# Fitting a helical minibinder to polyferredoxin MvhB

The starting design is a 63-residue minibinder modelled with two helices lying against MvhB, a polyferredoxin from Methanocella. The target sequence may represent just one domain of that protein.

Target: MKLLCRFSPEIIRQPILADTIIDTGVKIDIERATVDASSGEIVINVPEERCRSVVDYLRKKGVDVTRLGEAIAKDEERCIHCGACVSVCPVDAHRYEHDWSVRLDRSACVQCRACITACPVSVLKLSSP

Starting binder: GPMDELKRGLQENLAALVRYMRENPSEENDRKLAILLGMVSADHIKRGISYEDAMEIVREALQ

A model of the two together, with the target as the first chain:
Amino acid sequence: MKLLCRFSPEIIRQPILADTIIDTGVKIDIERATVDASSGEIVINVPEERCRSVVDYLRKKGVDVTRLGEAIAKDEERCIHCGACVSVCPVDAHRYEHDWSVRLDRSACVQCRACITACPVSVLKLSSP
Amino acid sequence: GPMDELKRGLQENLAALVRYMRENPSEENDRKLAILLGMVSADHIKRGISYEDAMEIVREALQ
């Protein structure tokens, strides 16, 4: 999960990222950092299962946190399980279950959007926070 | 066996597609049906179904 963190001048002088790691116990990977005299932007990568605790901690400290990337949203109730999305997915984010129904693994998705065009019932769309 | 499961999977996937297209007829859906039958069948062929078996399953789904 990629998070965009924006820091105000008051906050940027504090060791907030270090405190986040210490207090949450989460290993945080820094992908990008851009800092000037009045602001800072850091893109961090956190494990999906730990994302909520990291976001909550950062927001309590006054950090503006935005989740990055467009997720694929699927209307599971309208899906007819035809397999079109499985056939076009280059990374196997759409998979057959043992009963040949179709499941989406959002963590594998690279947001290429091929499945949106392929779906005959239009149950797949881009979704962003 | 494993081949019988693959054939059953294709049968189920194509039946769902054909039923939807027949319940929602349009010029666009007629075109999509042909394309999607081919794409889903080709994916199952890559998984191990013979071309002849896949084409038989397509014919049965269209009956």

On binder helix 1, E5 and L6 meet target W100, N13 hydrogen-bonds to the target backbone, and A16, L17 and Y20 cover a patch formed by target I80, C82, P120 and V121. Helix 2 runs from L36, beside target P120, to H44 and R47, against target Y96. Throughout, residues numbered 80 or higher are the target's, and all mutations are in the binder.

None of these binders has been made or assayed, so every structure and binding effect is a computed prediction. Each variant is built on, and compared with, the best design so far: the incumbent.

## 1. What does a shorter acid do at position 5?

E5D removes one methylene from a helix 1 residue whose backbone hydrogen-bonds to target W100.

Result: Predicted affinity increases greatly, and this variant becomes the incumbent. D5 keeps the backbone bond and adds a side-chain hydrogen bond to W100, probably because the shorter arm holds the carboxylate at a suitable distance.

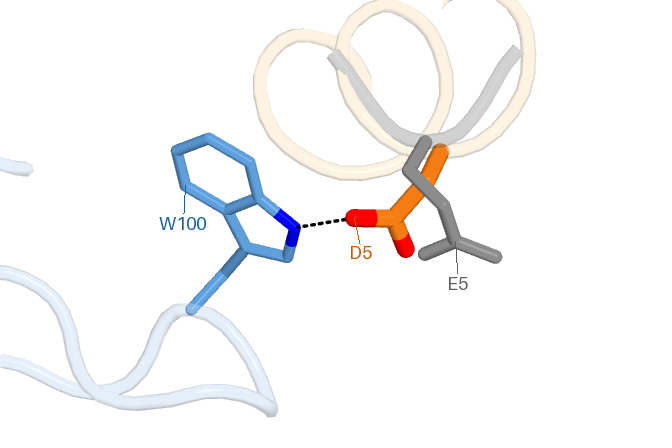
E5D beside target W100, with the old side chain gray, the new one orange and target residues blue, as in all the close-ups. Throughout, dashed lines are the polar contacts of just the one model drawn; the discussion ignores those that don't recur across predictions.

## 2. How do proline and histidine fare in helix 1?

E12P replaces a glutamate that grazes target D99 and W100. N13H replaces an asparagine that bonds to the backbone of H81 and W100 and rests against C82 and Y96.

Result: The pair is predicted to be strongly deleterious, leaving no reliable binding geometry. Proline could distort the helix and histidine could crowd the site, but their effects cannot be separated.

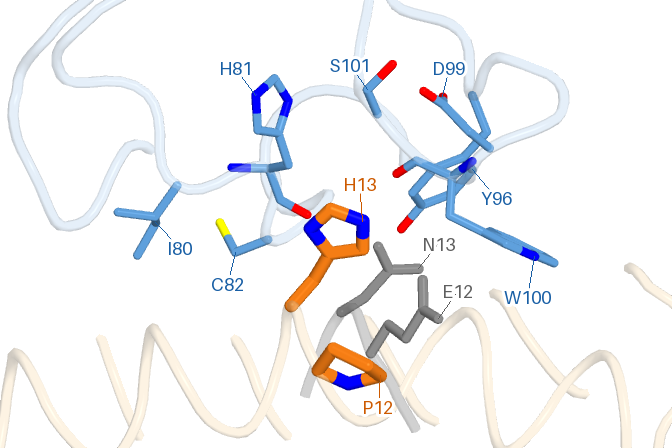
E12P and N13H near target H81, C82, Y96, D99 and W100.

## 3. Does the branch point matter at position 36?

L36I swaps in an isomer where helix 2 touches target A84 and P120.

Result: The predicted effect is negative. I36 keeps both partners, but M39 loses its packing against S87, and H44 its hydrogen bond to Y96. Branching closer to the backbone may shift the helix.

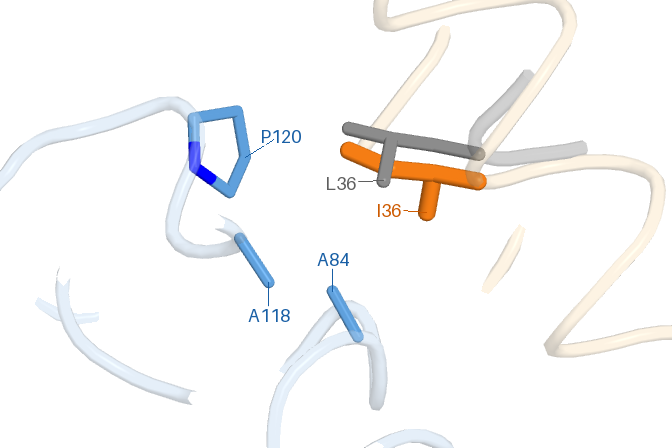
L36I with target A84, A118 and P120.

## 4. What about larger residues at 43 and 44?

D43E lengthens an acid lying against target S87. H44F replaces a histidine that hydrogen-bonds to Y96 and nestles against Y96 and W100.

Result: This variant is much less likely to bind, by the model, which cannot place it with confidence. Phenylalanine cannot make histidine's hydrogen bond, though the longer acid may also contribute.

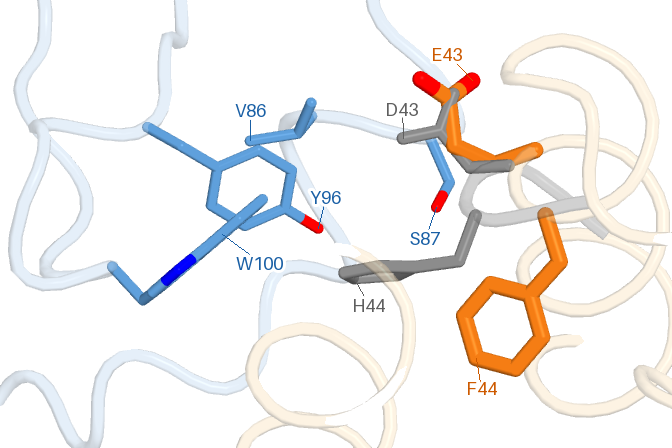
D43E and H44F facing target V86, S87, Y96 and W100.

## 5. What happens with glutamate at 5 and serine at 15?

D5E restores the original residue where aspartate bonds to target W100. A15S changes an alanine with no consistent target contact.

Result: Predicted affinity decreases sharply, and the docking becomes uncertain. Undoing the first mutation is a plausible cause, and serine also favors helices less than alanine does.

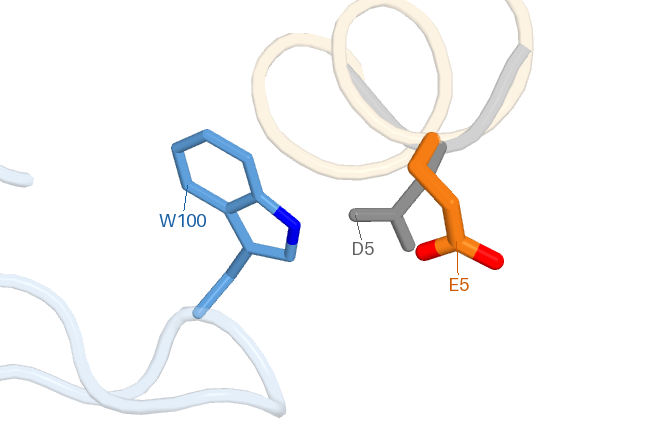
D5E next to target W100.

## 6. Can position 13 be hydrophobic?

N13I puts isoleucine in place of the amide that bonds to the backbone of target H81 and W100.

Result: The mutation is predicted to be highly deleterious, with no dependable bound structure. Neither replacement tried here preserves asparagine's compact amide, which suggests that its size and bonding pattern both suit this spot.

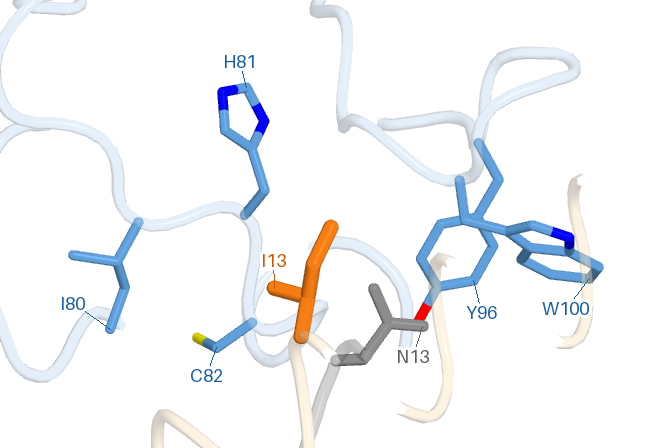
N13I laid onto the earlier design's pose, among target I80, H81, C82, Y96 and W100.

## 7. How does valine compare with alanine at 16?

A16V enlarges a small helix 1 side chain that sits against target I80.

Result: The predicted effect is strongly negative, even though V16 reaches C82 as well as I80. Extra contact need not mean a better fit: valine may crowd a close approach, and it is a poorer helix former.

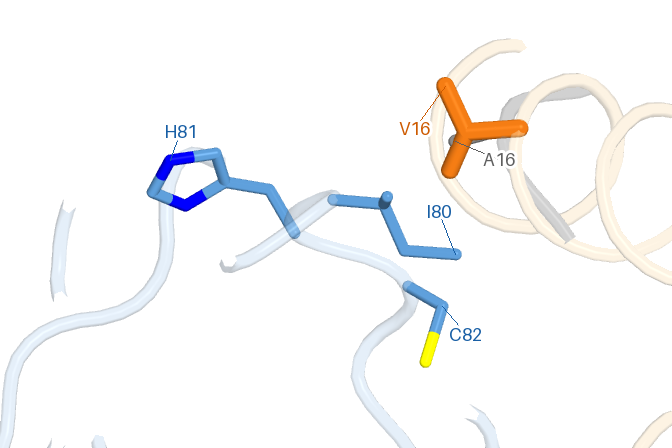
A16V beside target I80, H81 and C82.

## 8. Does the charge at position 8 matter?

R8Q neutralizes a helix 1 arginine that has no lasting contact with the target.

Result: Predicted affinity decreases. Q8 finds no regular partner either, so the contacts do not explain the loss.

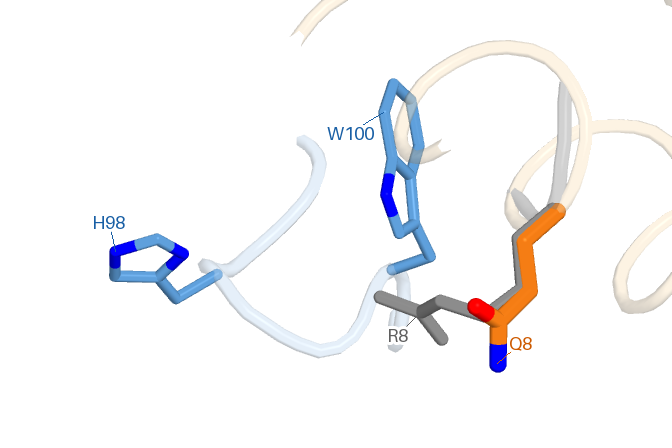
R8Q with target H98 and W100.

## 9. What does a side chain do at position 9?

G9Q replaces a glycine that only brushes target W100.

Result: By the model, binding becomes far less likely, and no convincing arrangement emerges. Glutamine usually suits a helix better, so glycine's value here may be the room it leaves for W100.

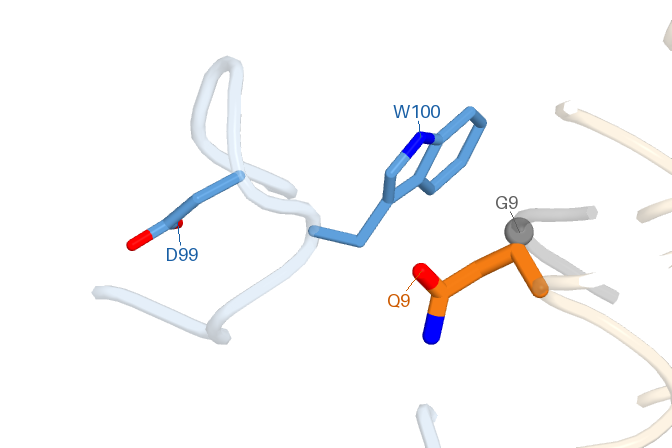
G9Q near target D99 and W100.

## 10. How do glutamate at 5 and tyrosine at 44 combine?

D5E lengthens the acid bonded to target W100, while H44Y replaces the histidine that bonds to Y96 and touches both aromatic rings.

Result: The combination is predicted to be deleterious. E5 now only skims W100, and Y44 has no stable partner. Binder L10 gains contact with Y96 and W100, and A16 moves from I80 to C82. L36 loses P120, and M39 its backbone bond to S87. The binder appears to reseat itself, with either mutation possibly responsible.

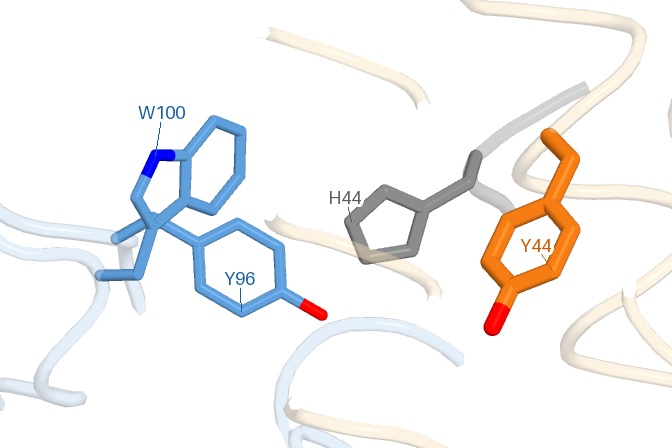
H44Y with target Y96 and W100.

## 11. Can methionine stand in for arginine at 47?

R47M keeps a long side chain but removes the charge from a residue lying against target Y96.

Result: Predicted affinity falls steeply, and the model settles on no trustworthy complex. Arginine may be supplying a cation–π interaction with the tyrosine, which methionine cannot offer.

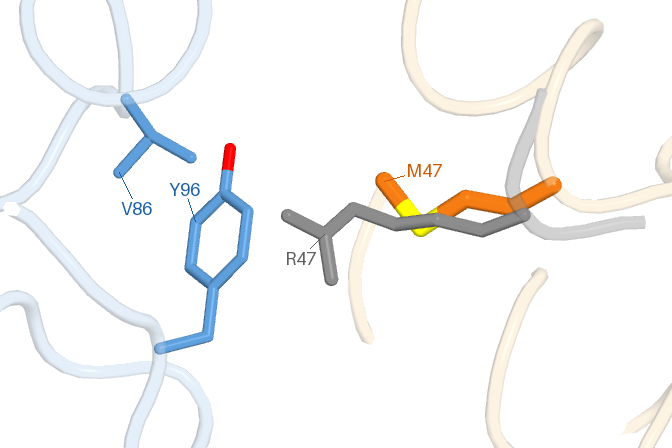
R47M near target V86 and Y96.

## 12. What do arginines do at 11 and 32?

Q11R on helix 1 and K32R on helix 2 both replace residues with no persistent target contact.

Result: The pair is predicted to be beneficial and joins D5 in the new incumbent. R11 still has no steady partner, while R32 hydrogen-bonds to the backbone of target T117, A118 and C119. Its broad guanidinium group suits clustered carbonyls, a plausible source of the gain, although neither mutation is tried alone.

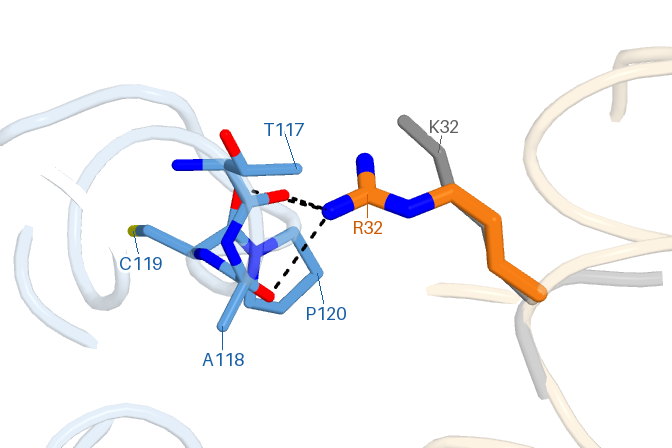
K32R beside target T117, A118, C119 and P120.

## 13. Does the hydroxyl at position 20 matter?

Y20F removes the hydroxyl from a ring covering target I80, P120 and V121.

Result: The predicted effect is negative. F20 touches the same residues, so the contacts give no explanation. The hydroxyl may help by facing water at the edge of the patch.

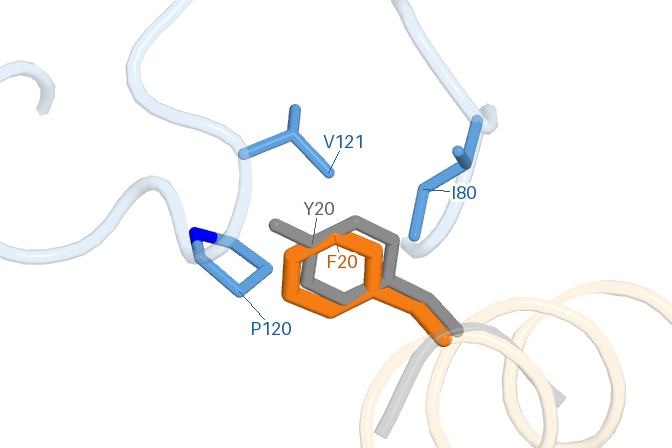
Y20F against target I80, P120 and V121.

## 14. What about glutamate at 5 with methionine at 32?

D5E alters the acid bonded to target W100, and R32M replaces the arginine bonded to the backbone of T117, A118 and C119.

Result: The variant is far less likely to bind, by the model, and its placement is unresolved. Methionine cannot donate arginine's hydrogen bonds, but D5E is unfavorable in itself, so the loss cannot be assigned to R32M alone.

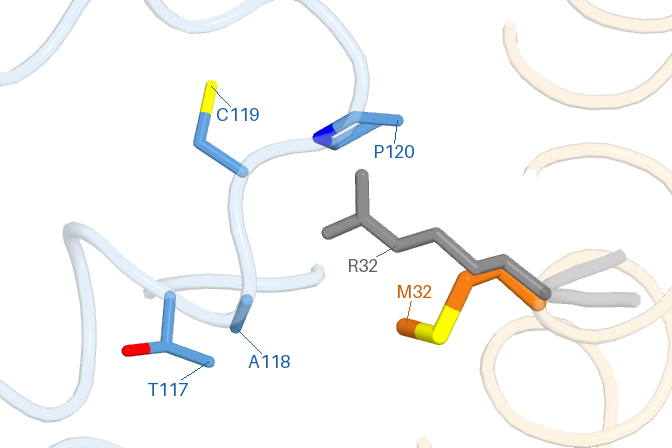
R32M with target T117, A118, C119 and P120.

## 15. How do isoleucine at 40 and glutamate at 47 fare?

V40I enlarges a valine resting on target G83. R47E reverses the charge of an arginine that, in this incumbent, touches Y96 and W100.

Result: The predicted effect is severely negative, with no credible docking. This fits the earlier suggestion that Y96 favors a cationic neighbor. Isoleucine might also crowd G83, but its share is unknown.

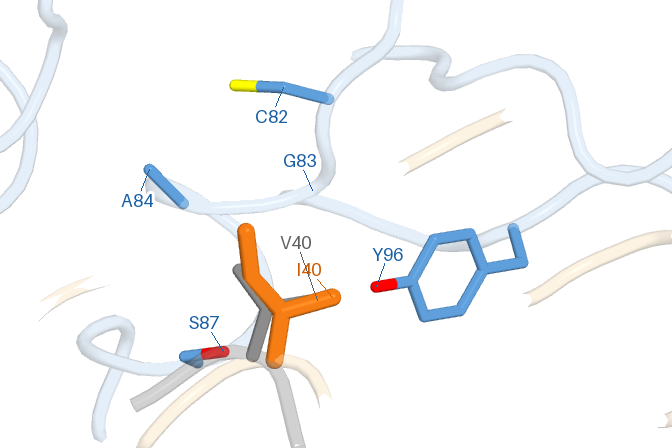
V40I among target C82, G83, A84, S87 and Y96.

## 16. What does reversing the charge at 12 do?

E12K replaces the glutamate that lightly touches target D99 and W100.

Result: Predicted affinity increases, making this the incumbent. K12 hydrogen-bonds to the backbone of D99, while R32 gives up its bond to A118. Putting a positive charge beside D99 probably also relieves repulsion between acids.

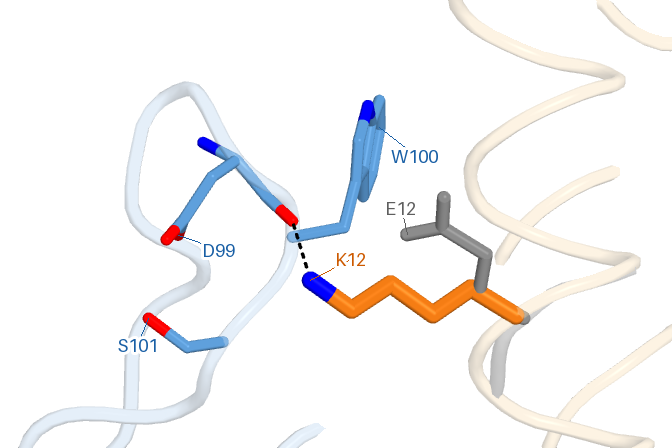
E12K near target D99, W100 and S101.

## What the target wants from a binder

The best design overall carries E5D, Q11R, E12K and K32R. Its modelled interface is confident, and its predicted affinity is far higher than the starting design's.

Final binder: GPMDDLKRGLRKNLAALVRYMRENPSEENDRRLAILLGMVSADHIKRGISYEDAMEIVREALQ

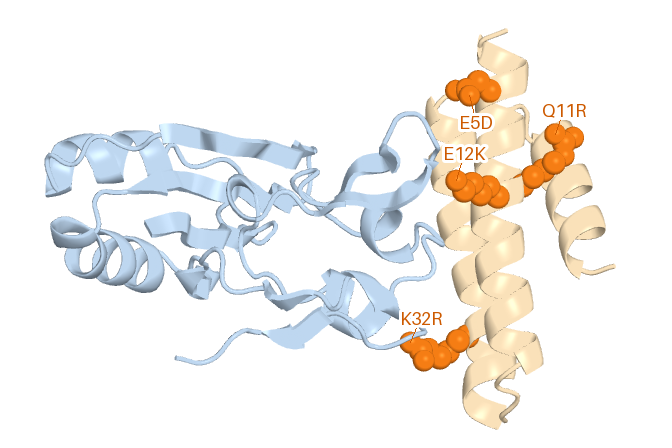
The final complex, with the target pale blue, the binder pale orange and side chains that differ from the start as orange spheres.

Around target D99 and W100, the predictions favor a short acid at binder position 5, glycine at 9 and lysine at 12, with L6 resting against the tryptophan. Asparagine at 13 satisfies the backbone of H81 and W100.

Over the patch formed by I80, C82, P120 and V121, the favored design uses a small alanine at 16, leucines at 17 and 36, and tyrosine at 20. Further along helix 2, M39, V40 and D43 cover target G83 and S87, and H44 and R47 engage Y96. Arginine at 32, introduced together with R11, reaches the backbone of C119.

The predictions argue against glutamate at 5, added bulk at 9 or 16, isoleucine at 13 or 36, phenylalanine at 20, and giving up arginine at 8 or 47. Proline at 12 and larger rings at 44 also look risky, though they appear only alongside other mutations.